A binder for this site has to solve a mixed chemical problem: much of the surface is loop, with nonpolar side chains and backbone hydrogen-bonding groups lying between positive charges. Covering such a surface means displacing water, which is costly wherever a polar group is left without a partner. The target is a chitobiase/beta-hexosaminidase C-terminal domain-containing protein from Alteromonadales, and the binder is a 92-residue minibinder.

Target sequence: MDSTGIQYRLPVPGGKIESGKLVTNVAFPGLEVQYSTDSGSSWVTWTKPVEVTSAELRTVSPDGKRFSRITSVK

Starting binder: SNNFHIELKGKLDGYDLTIDIEQDGNILTVEVTLFDDGLKVASVIVVYFIKDPSKMLVEGYVYPSVPEKKAKRLIRKLRKIGLKTVREVLNQ

A model of the two together, with the target as the first chain:
């Protein structure tokens, strides 16, 4: 990621609602995808498909301190 | 400070294409991503250091949904787009 000590923005995750379930992807090792179903009031780590009708998504660094821009799926 | 973010959308080889351009201080980042039905299938990230251009990084990422031969072709195209985008931003 940052071999020079310089930080840049995390990539946004991919995502879709497929057959009522949220599926996401991101290629970077160590990044988590989080989703929110309450307009960003709370965030849950995505680990497997979950039953939702829409969500906001972001990636999060391993230390929990850096985030990507938020993207929406429905 | 000349911070900005621009998102451009298009199509490439049947995929949805997004070009994300962000400048934060002296770092210009361009991410060129292909999506299939909302999921990423390939992306290239160009990180350009405005005060030290020789340190520019170009990294490509392929997701498992794409066969290896097709993935190599897609990454080549995304790299060209990413590098062209950096040049265009710098020539504004």
């Amino acid at each position: 990621m940052d071999s020079t000590g310089i930080q840049y923005r995390l990539p946004v995750p991919g995502g879709k609602i497929e057959s009522g379930k949220l599926v996401t992807n991101v290629a970077f090792p160590g990044l988590e995808v989080q989703y929110s179903t309450d307009s960003g009031s709370s965030w849950v780590t995505w680990t497997k498909p979950v039953e939702v009708t829409s969500a906001e998504l972001r990636t999060v660094s391993p230390d929990g301190k850096r985030f990507s821009r938020i993207t929406s799926v429905k | 400070s000349n911070n900005f973010h621009i998102e451009l959308k298009g199509k490439l080889d049947g995929y949805d294409l997004t070009i994300d351009i962000e400048q934060d201080g002296n770092i210009l980042t361009v991410e060129v991503t292909l999506f299939d039905d909302g999921l990423k299938v390939a992306s290239v990230i160009v990180v350009y250091f405005i005060k030290d251009p020789s340190k520019m990084l170009v990294e490509g990422y392929v997701y498992p949904s794409v066969p290896e031969k097709k993935a190599k072709r897609l990454i080549r195209k995304l790299r060209k787009i990413g590098l062209k985008t950096v040049r265009e931003v710098l020539n504004q």

All structures and binding effects described here are computational predictions, not measurements. Each mutant carries replacements in the binder and is compared with the baseline, the best design up to that point.

## Mutant 1

What is Y63F, in a binder loop, likely to do to binding?

Result: Likely nothing. Tyr63 lies against the target's Asn25, Val26 and Ala27 and hydrogen-bonds to the Ala27 backbone. Phenylalanine covers the same residues but lacks the hydroxyl, so that bond appears dispensable. The starting design remains the baseline.

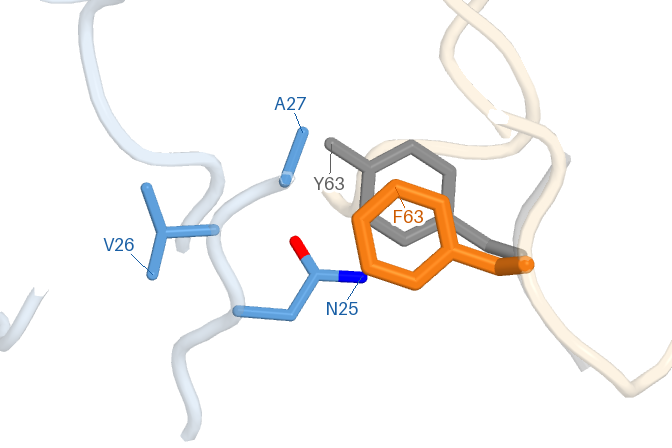
Y63F beside target Asn25, Val26 and Ala27, with the old side chain gray, the new one orange and target residues blue. Dashes in these pictures mark polar contacts in a single prediction; the text follows the consensus of the predictions, so the two can differ.

## Mutant 2

If the baseline acquires H5F in its first strand, which way does predicted binding move?

Result: Probably nowhere. His5 touches and hydrogen-bonds to the target's Arg69, while Phe5 keeps only the touch. Either the bond is worth little or the ring makes up for it. The replacement is not kept.

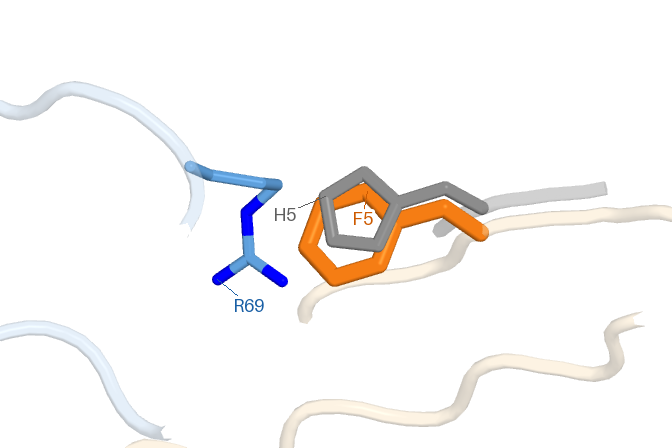
H5F near target Arg69.

## Mutant 3

Suppose Y63A were present. Would this be a poorer binder?

Result: No, it is predicted to be about as good as before. Alanine is too short to keep steady contact with the target's Asn25, Val26 or Ala27. In the starting design, then, the whole tyrosine ring seems to contribute little. The baseline stands.

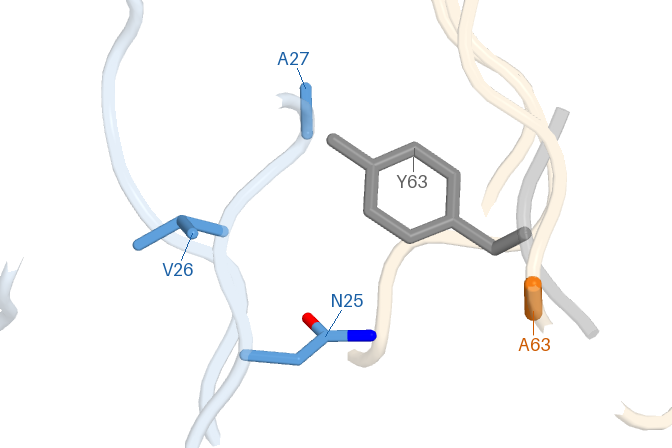
Y63A beside target Asn25, Val26 and Ala27.

## Mutant 4

Does K40T + Y63D give better affinity than the baseline has?

Result: Yes, far better predicted affinity. In the binder's fourth strand, Lys40 contacts the target's Val12 and Pro13 and hydrogen-bonds to the Val12 backbone. Thr40 gives up Val12, keeps Pro13 and a backbone bond to Asn25, and adds hydrogen bonds to Asn25 and the Ala27 backbone. Asp63 only grazes Asn25 and Ala27.

The binder also shifts. Its Asp20 forms a salt bridge with the target's Arg69, its Glu31 takes over bonding to the Val12 backbone, and its Leu39 leaves target Val23. Removing a long, charged lysine may permit this fit, but the two replacements are not separated here. Both enter the baseline.

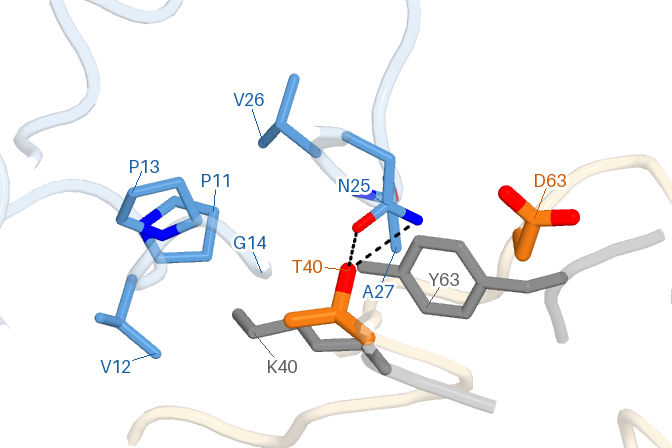
K40T + Y63D with target Val12, Pro13, Asn25 and Ala27.

## Mutant 5

What is E22Q + V41F likely to do to binding?

Result: Likely diminish it. Glu22, in the binder's second strand, forms a salt bridge with the target's Arg9. Neutral Gln22 merely touches Arg9 and hydrogen-bonds to Arg69. Val41 grazes target Ala27, whereas Phe41 finds no steady partner. The binder's Asp20 also loses its bridge to Arg69. Weaker charge pairing is a plausible cause, though either replacement could be responsible, and neither is kept.

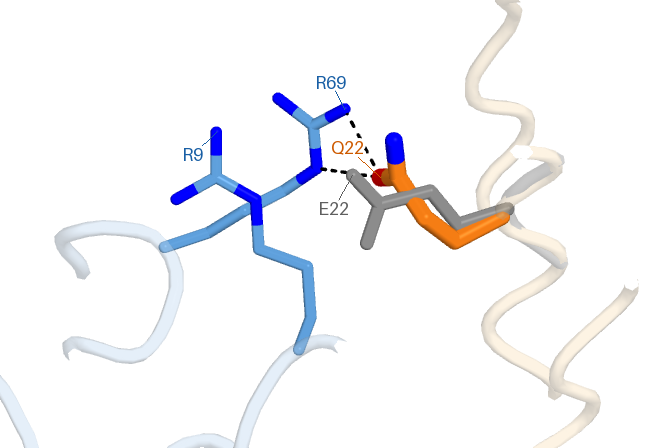
E22Q near target Arg9 and Arg69, with the old binder laid onto the new pose.

## Mutant 6

If the baseline acquires T40F, in which direction does binding move?

Result: Upward, according to the prediction. Phe40 gives up threonine's side-chain hydrogen bonds and its contact with the target's Pro13, but keeps the backbone bond to Asn25 and rests against Ala27. The binder's Phe35 also gains contact with target Gly14. Covering this largely nonpolar patch with a ring seems worth more than the lost bonds. T40F joins the baseline.

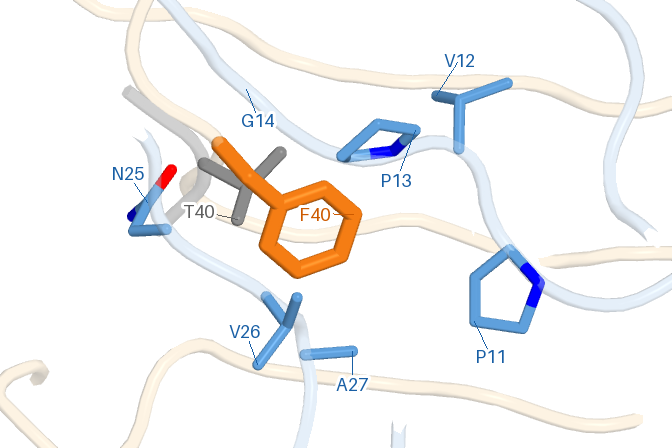
T40F among target Pro11, Pro13, Gly14, Asn25 and Ala27.

## Mutant 7

Suppose F40K were present. Would the binder become poorer?

Result: Yes, far poorer in the prediction. Lys40 still touches the target's Ala27, contacts Val12 and Pro13 again, and reclaims the Val12 backbone bond. The binder shifts: its Glu31 loses that bond, and its His5 and Glu22 replace Asp20 at target Arg69, much as in the starting design. Lysine thus appears to compete with Glu31 and favor a weaker arrangement, which suggests that its removal matters in mutant 4. Phe40 stays.

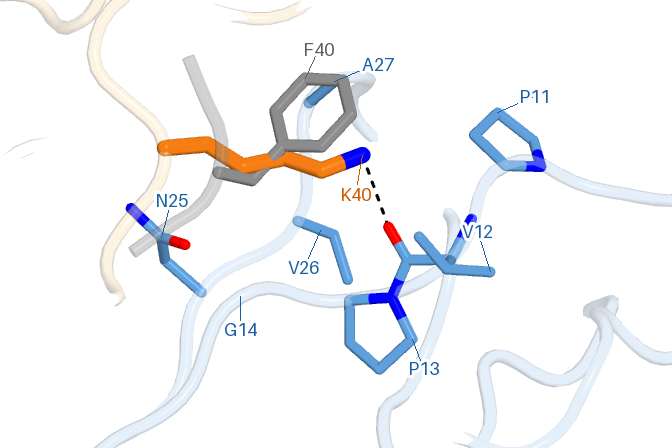
F40K among target Val12, Pro13, Asn25 and Ala27.

## Mutant 8

Does E31P, in the third strand, give better affinity than the baseline has?

Result: No, much poorer affinity is predicted. Glu31 both hydrogen-bonds to the target's Val12 backbone and forms a salt bridge with Arg69. Proline does neither, and the binder's Asp20 loses Arg69 too, although Glu22 picks it up. Proline also lacks the backbone NH used in strand pairing, so a disturbed sheet may add to the cost. Glu31 stays.

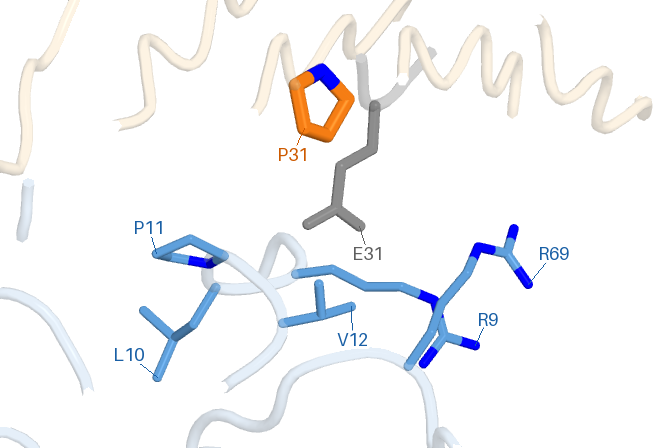
E31P near target Val12 and Arg69.

## Mutant 9

What is L39F + F40L, in the fourth strand, likely to do to binding?

Result: Likely diminish it greatly. Phe39 keeps leucine's contacts with the target's Gly15, Lys16 and Asn25 and adds Val23. Leu40 keeps the Asn25 backbone bond and Ala27 contact and adds Val26. These contacts do not explain the drop. Leucine may fill the space less well than a flat ring, but this pair alone cannot assign the cause. Both are discarded.

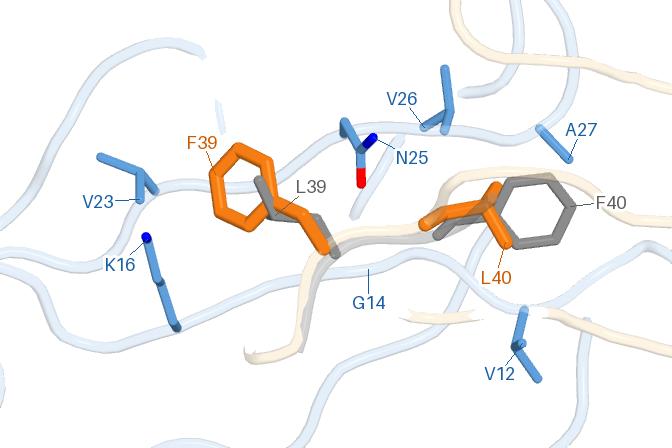
L39F + F40L with target Lys16, Val23, Asn25, Val26 and Ala27.

## Mutant 10

If the baseline acquires E7R + T29S, where does predicted binding go?

Result: It probably stays flat. In the first strand, Glu7 pairs with the target's Arg69, while Arg7 instead hydrogen-bonds to the Ile70 backbone. In the third, Thr29 touches target Arg9, while Ser29 hydrogen-bonds to Arg69. The binder's Asp20 loses its bridge to Arg69 and Glu22 gains one, so this arginine seems able to exchange partners. The baseline is unchanged.

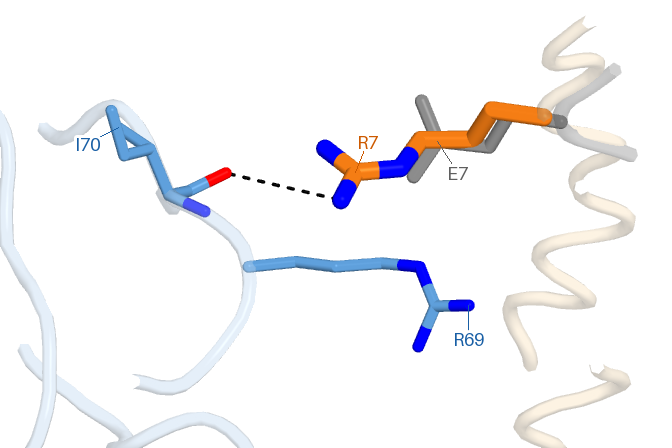
E7R near target Arg69 and Ile70.

## Mutant 11

Suppose E22Q + E59V were present. Would this be a poorer binder?

Result: Yes, a poorer one is expected. Gln22 reduces the salt bridge with the target's Arg9 to a hydrogen bond. In the fifth strand, Val59 loses glutamate's contact with target Tyr8, and the binder's Ile45 leaves target Pro11. Both mutants with E22Q fare worse, pointing toward the lost charge, though each has a second replacement. Neither change is kept.

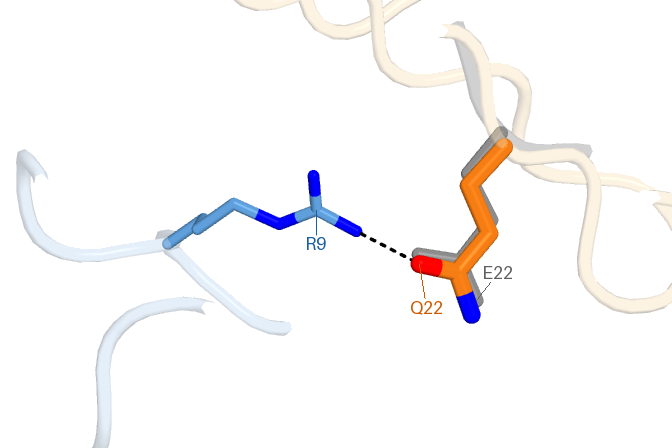
E22Q near target Arg9.

## Mutant 12

Does E59R give better affinity than the baseline has?

Result: No, about equal predicted affinity. Arg59 loses contact with the target's Tyr8, and the binder's Ile45 again leaves Pro11. The same losses occur in mutant 11, so their harmlessness here strengthens the inference that Glu22 is the important residue there. The baseline stands.

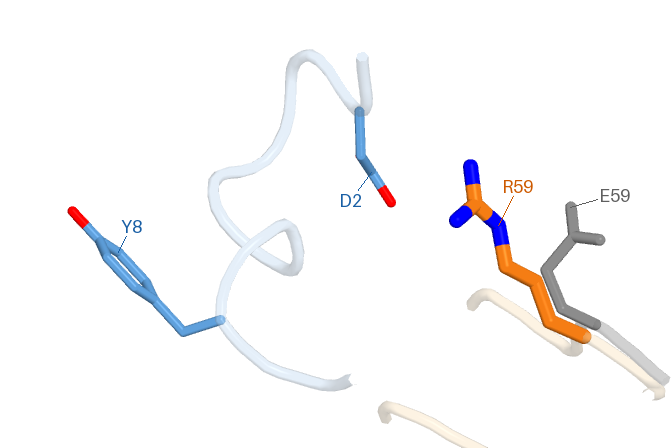
E59R with target Asp2 and Tyr8.

## Mutant 13

What is F40Y likely to do to binding?

Result: Likely very little. Like phenylalanine, Tyr40 lies against the target's Ala27 and keeps the backbone bond to Asn25. The shared ring appears to do the work, and the hydroxyl finds no new bond to the target. Phe40 is retained.

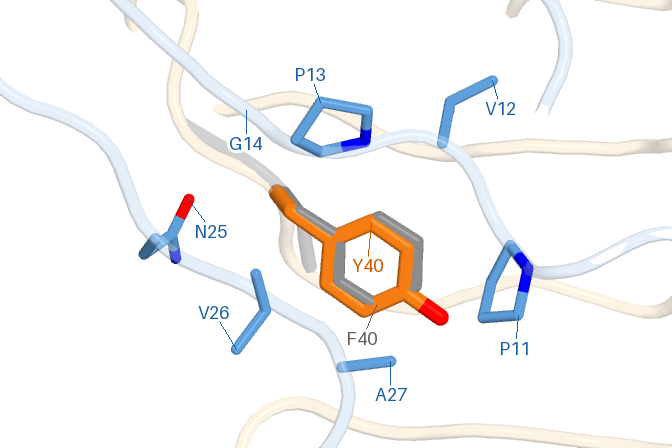
F40Y beside target Asn25 and Ala27.

## Mutant 14

If the baseline acquires P64I in a loop, which way does predicted binding move?

Result: Probably neither way. Pro64 only brushes the target's Val26 and Ala27, and Ile64 brushes Ala27 alone. The position seems too peripheral for a larger nonpolar side chain to help, and proline stays.

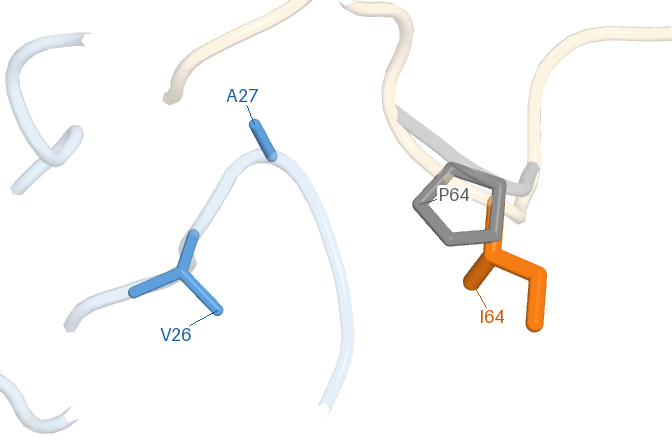
P64I near target Val26 and Ala27.

## Mutant 15

Suppose L39M were present. Would the binder become poorer?

Result: No, it is computed to be about as good. Flexible methionine keeps leucine's contacts with the target's Gly15, Lys16 and Asn25 and also reaches Val23 and Thr24. Touching more residues need not mean a better fit. Leu39 stays.

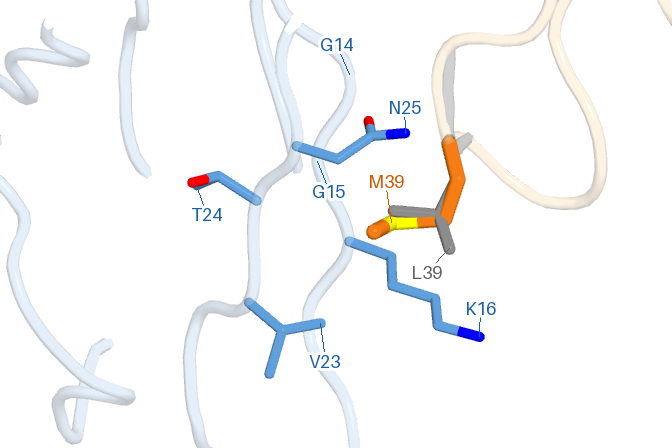
L39M against target Gly15, Lys16, Val23, Thr24 and Asn25.

## Mutant 16

Does D63F give better affinity than the baseline has?

Result: Yes, better predicted affinity. In this baseline Asp63 hydrogen-bonds to the target's Asn25, whereas Phe63 lies against that residue. A ring may cover it without the cost of stripping water from a carboxylate. Mutants 1 and 3 show no such preference, but they compare against tyrosine and still have Lys40, so the benefit may depend on context. D63F joins the baseline.

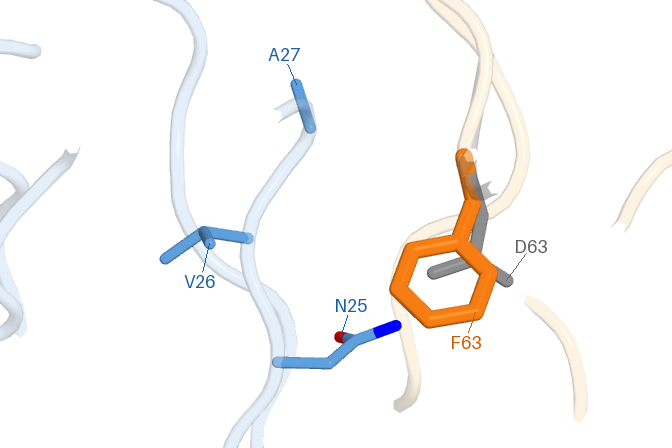
D63F beside target Asn25, Val26 and Ala27.

## Mutant 17

What is L39F alone likely to do to binding?

Result: Likely nothing. Phe39 keeps the target's Lys16 and Asn25 and trades Gly15 for Val23 and Thr24. Elsewhere, binder Ile45 reaches target Arg9 and binder Tyr61 leaves Ala27. This tolerance points to F40L as the main cost in mutant 9, although position 63 differs between the two. The baseline keeps Leu39.

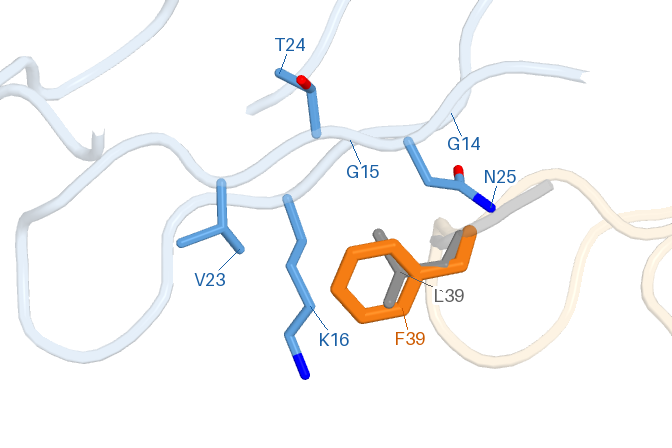
L39F with target Gly15, Lys16, Val23, Thr24 and Asn25.

## Mutant 18

If the baseline acquires E22K + E31Q, in which direction does binding move?

Result: Downward, most likely. Lys22 loses the salt bridge to the target's Arg9 and touches Tyr8 instead. Gln31 preserves the Val12 backbone bond but loses the bridge to Arg69. Removing acids and adding a positive charge near these arginines plausibly explains the decline, though the share of each replacement is unknown. Neither is kept.

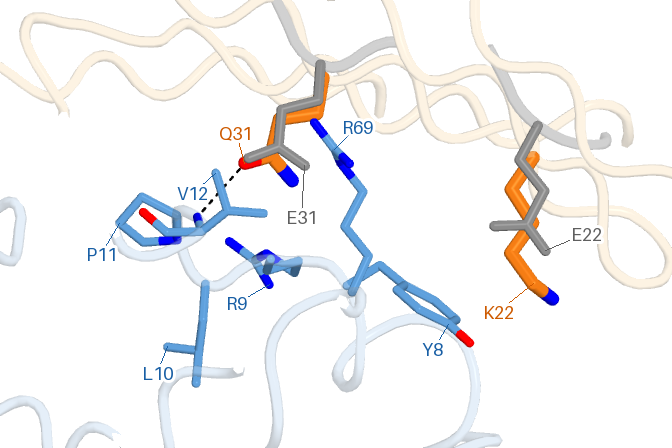
E22K + E31Q with target Tyr8, Arg9, Val12 and Arg69.

## What the target wants

The best design overall is mutant 16, predicted to bind far better than the start, with a confidently modelled interface. Its net replacements are just K40F + Y63F.

Final binder: SNNFHIELKGKLDGYDLTIDIEQDGNILTVEVTLFDDGLFVASVIVVYFIKDPSKMLVEGYVFPSVPEKKAKRLIRKLRKIGLKTVREVLNQ

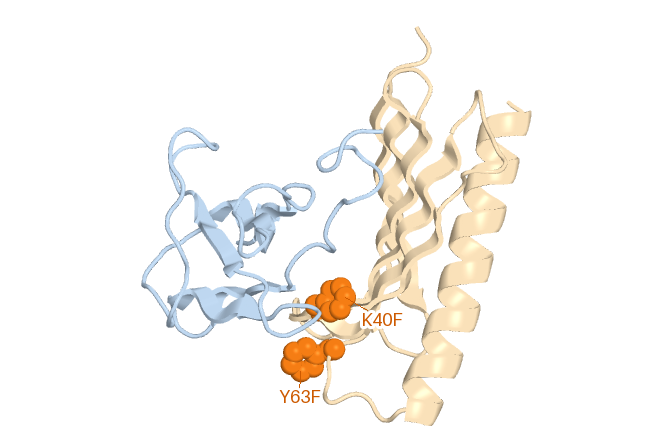
The final complex, with the target pale blue, the binder pale orange and the side chains that differ from the start as orange spheres.

The predictions favor aromatic rings over the target's central loops. Binder position 40 suits phenylalanine or tyrosine, and in the final design Phe40 covers target Pro11 and Ala27 while its backbone bonds to Asn25. With that ring in place, phenylalanine is preferred to aspartate at 63, against Asn25. Binder Phe35 and Tyr61, never varied, extend the cover over Val12, Gly14, Pro11, Ala27 and Phe28.

Around this patch, the predictions favor acids facing the target's positive charges. Binder Glu31 engages Arg69 and the Val12 backbone, and Glu22 pairs with Arg9. Binder Asp20 pairs with Arg69 and Asp37 with Lys16, while Gly38 bonds to Gly15 backbone to backbone, though none of these three is tested directly.

Binder position 39 accepts leucine, methionine or phenylalanine, and the single replacements at 5, 59 and 64 change little. The predictions argue most clearly against lysine at 40 and proline at 31. On the weaker evidence of paired replacements, they also disfavor leucine at 40 and loss of the negative charge at 22.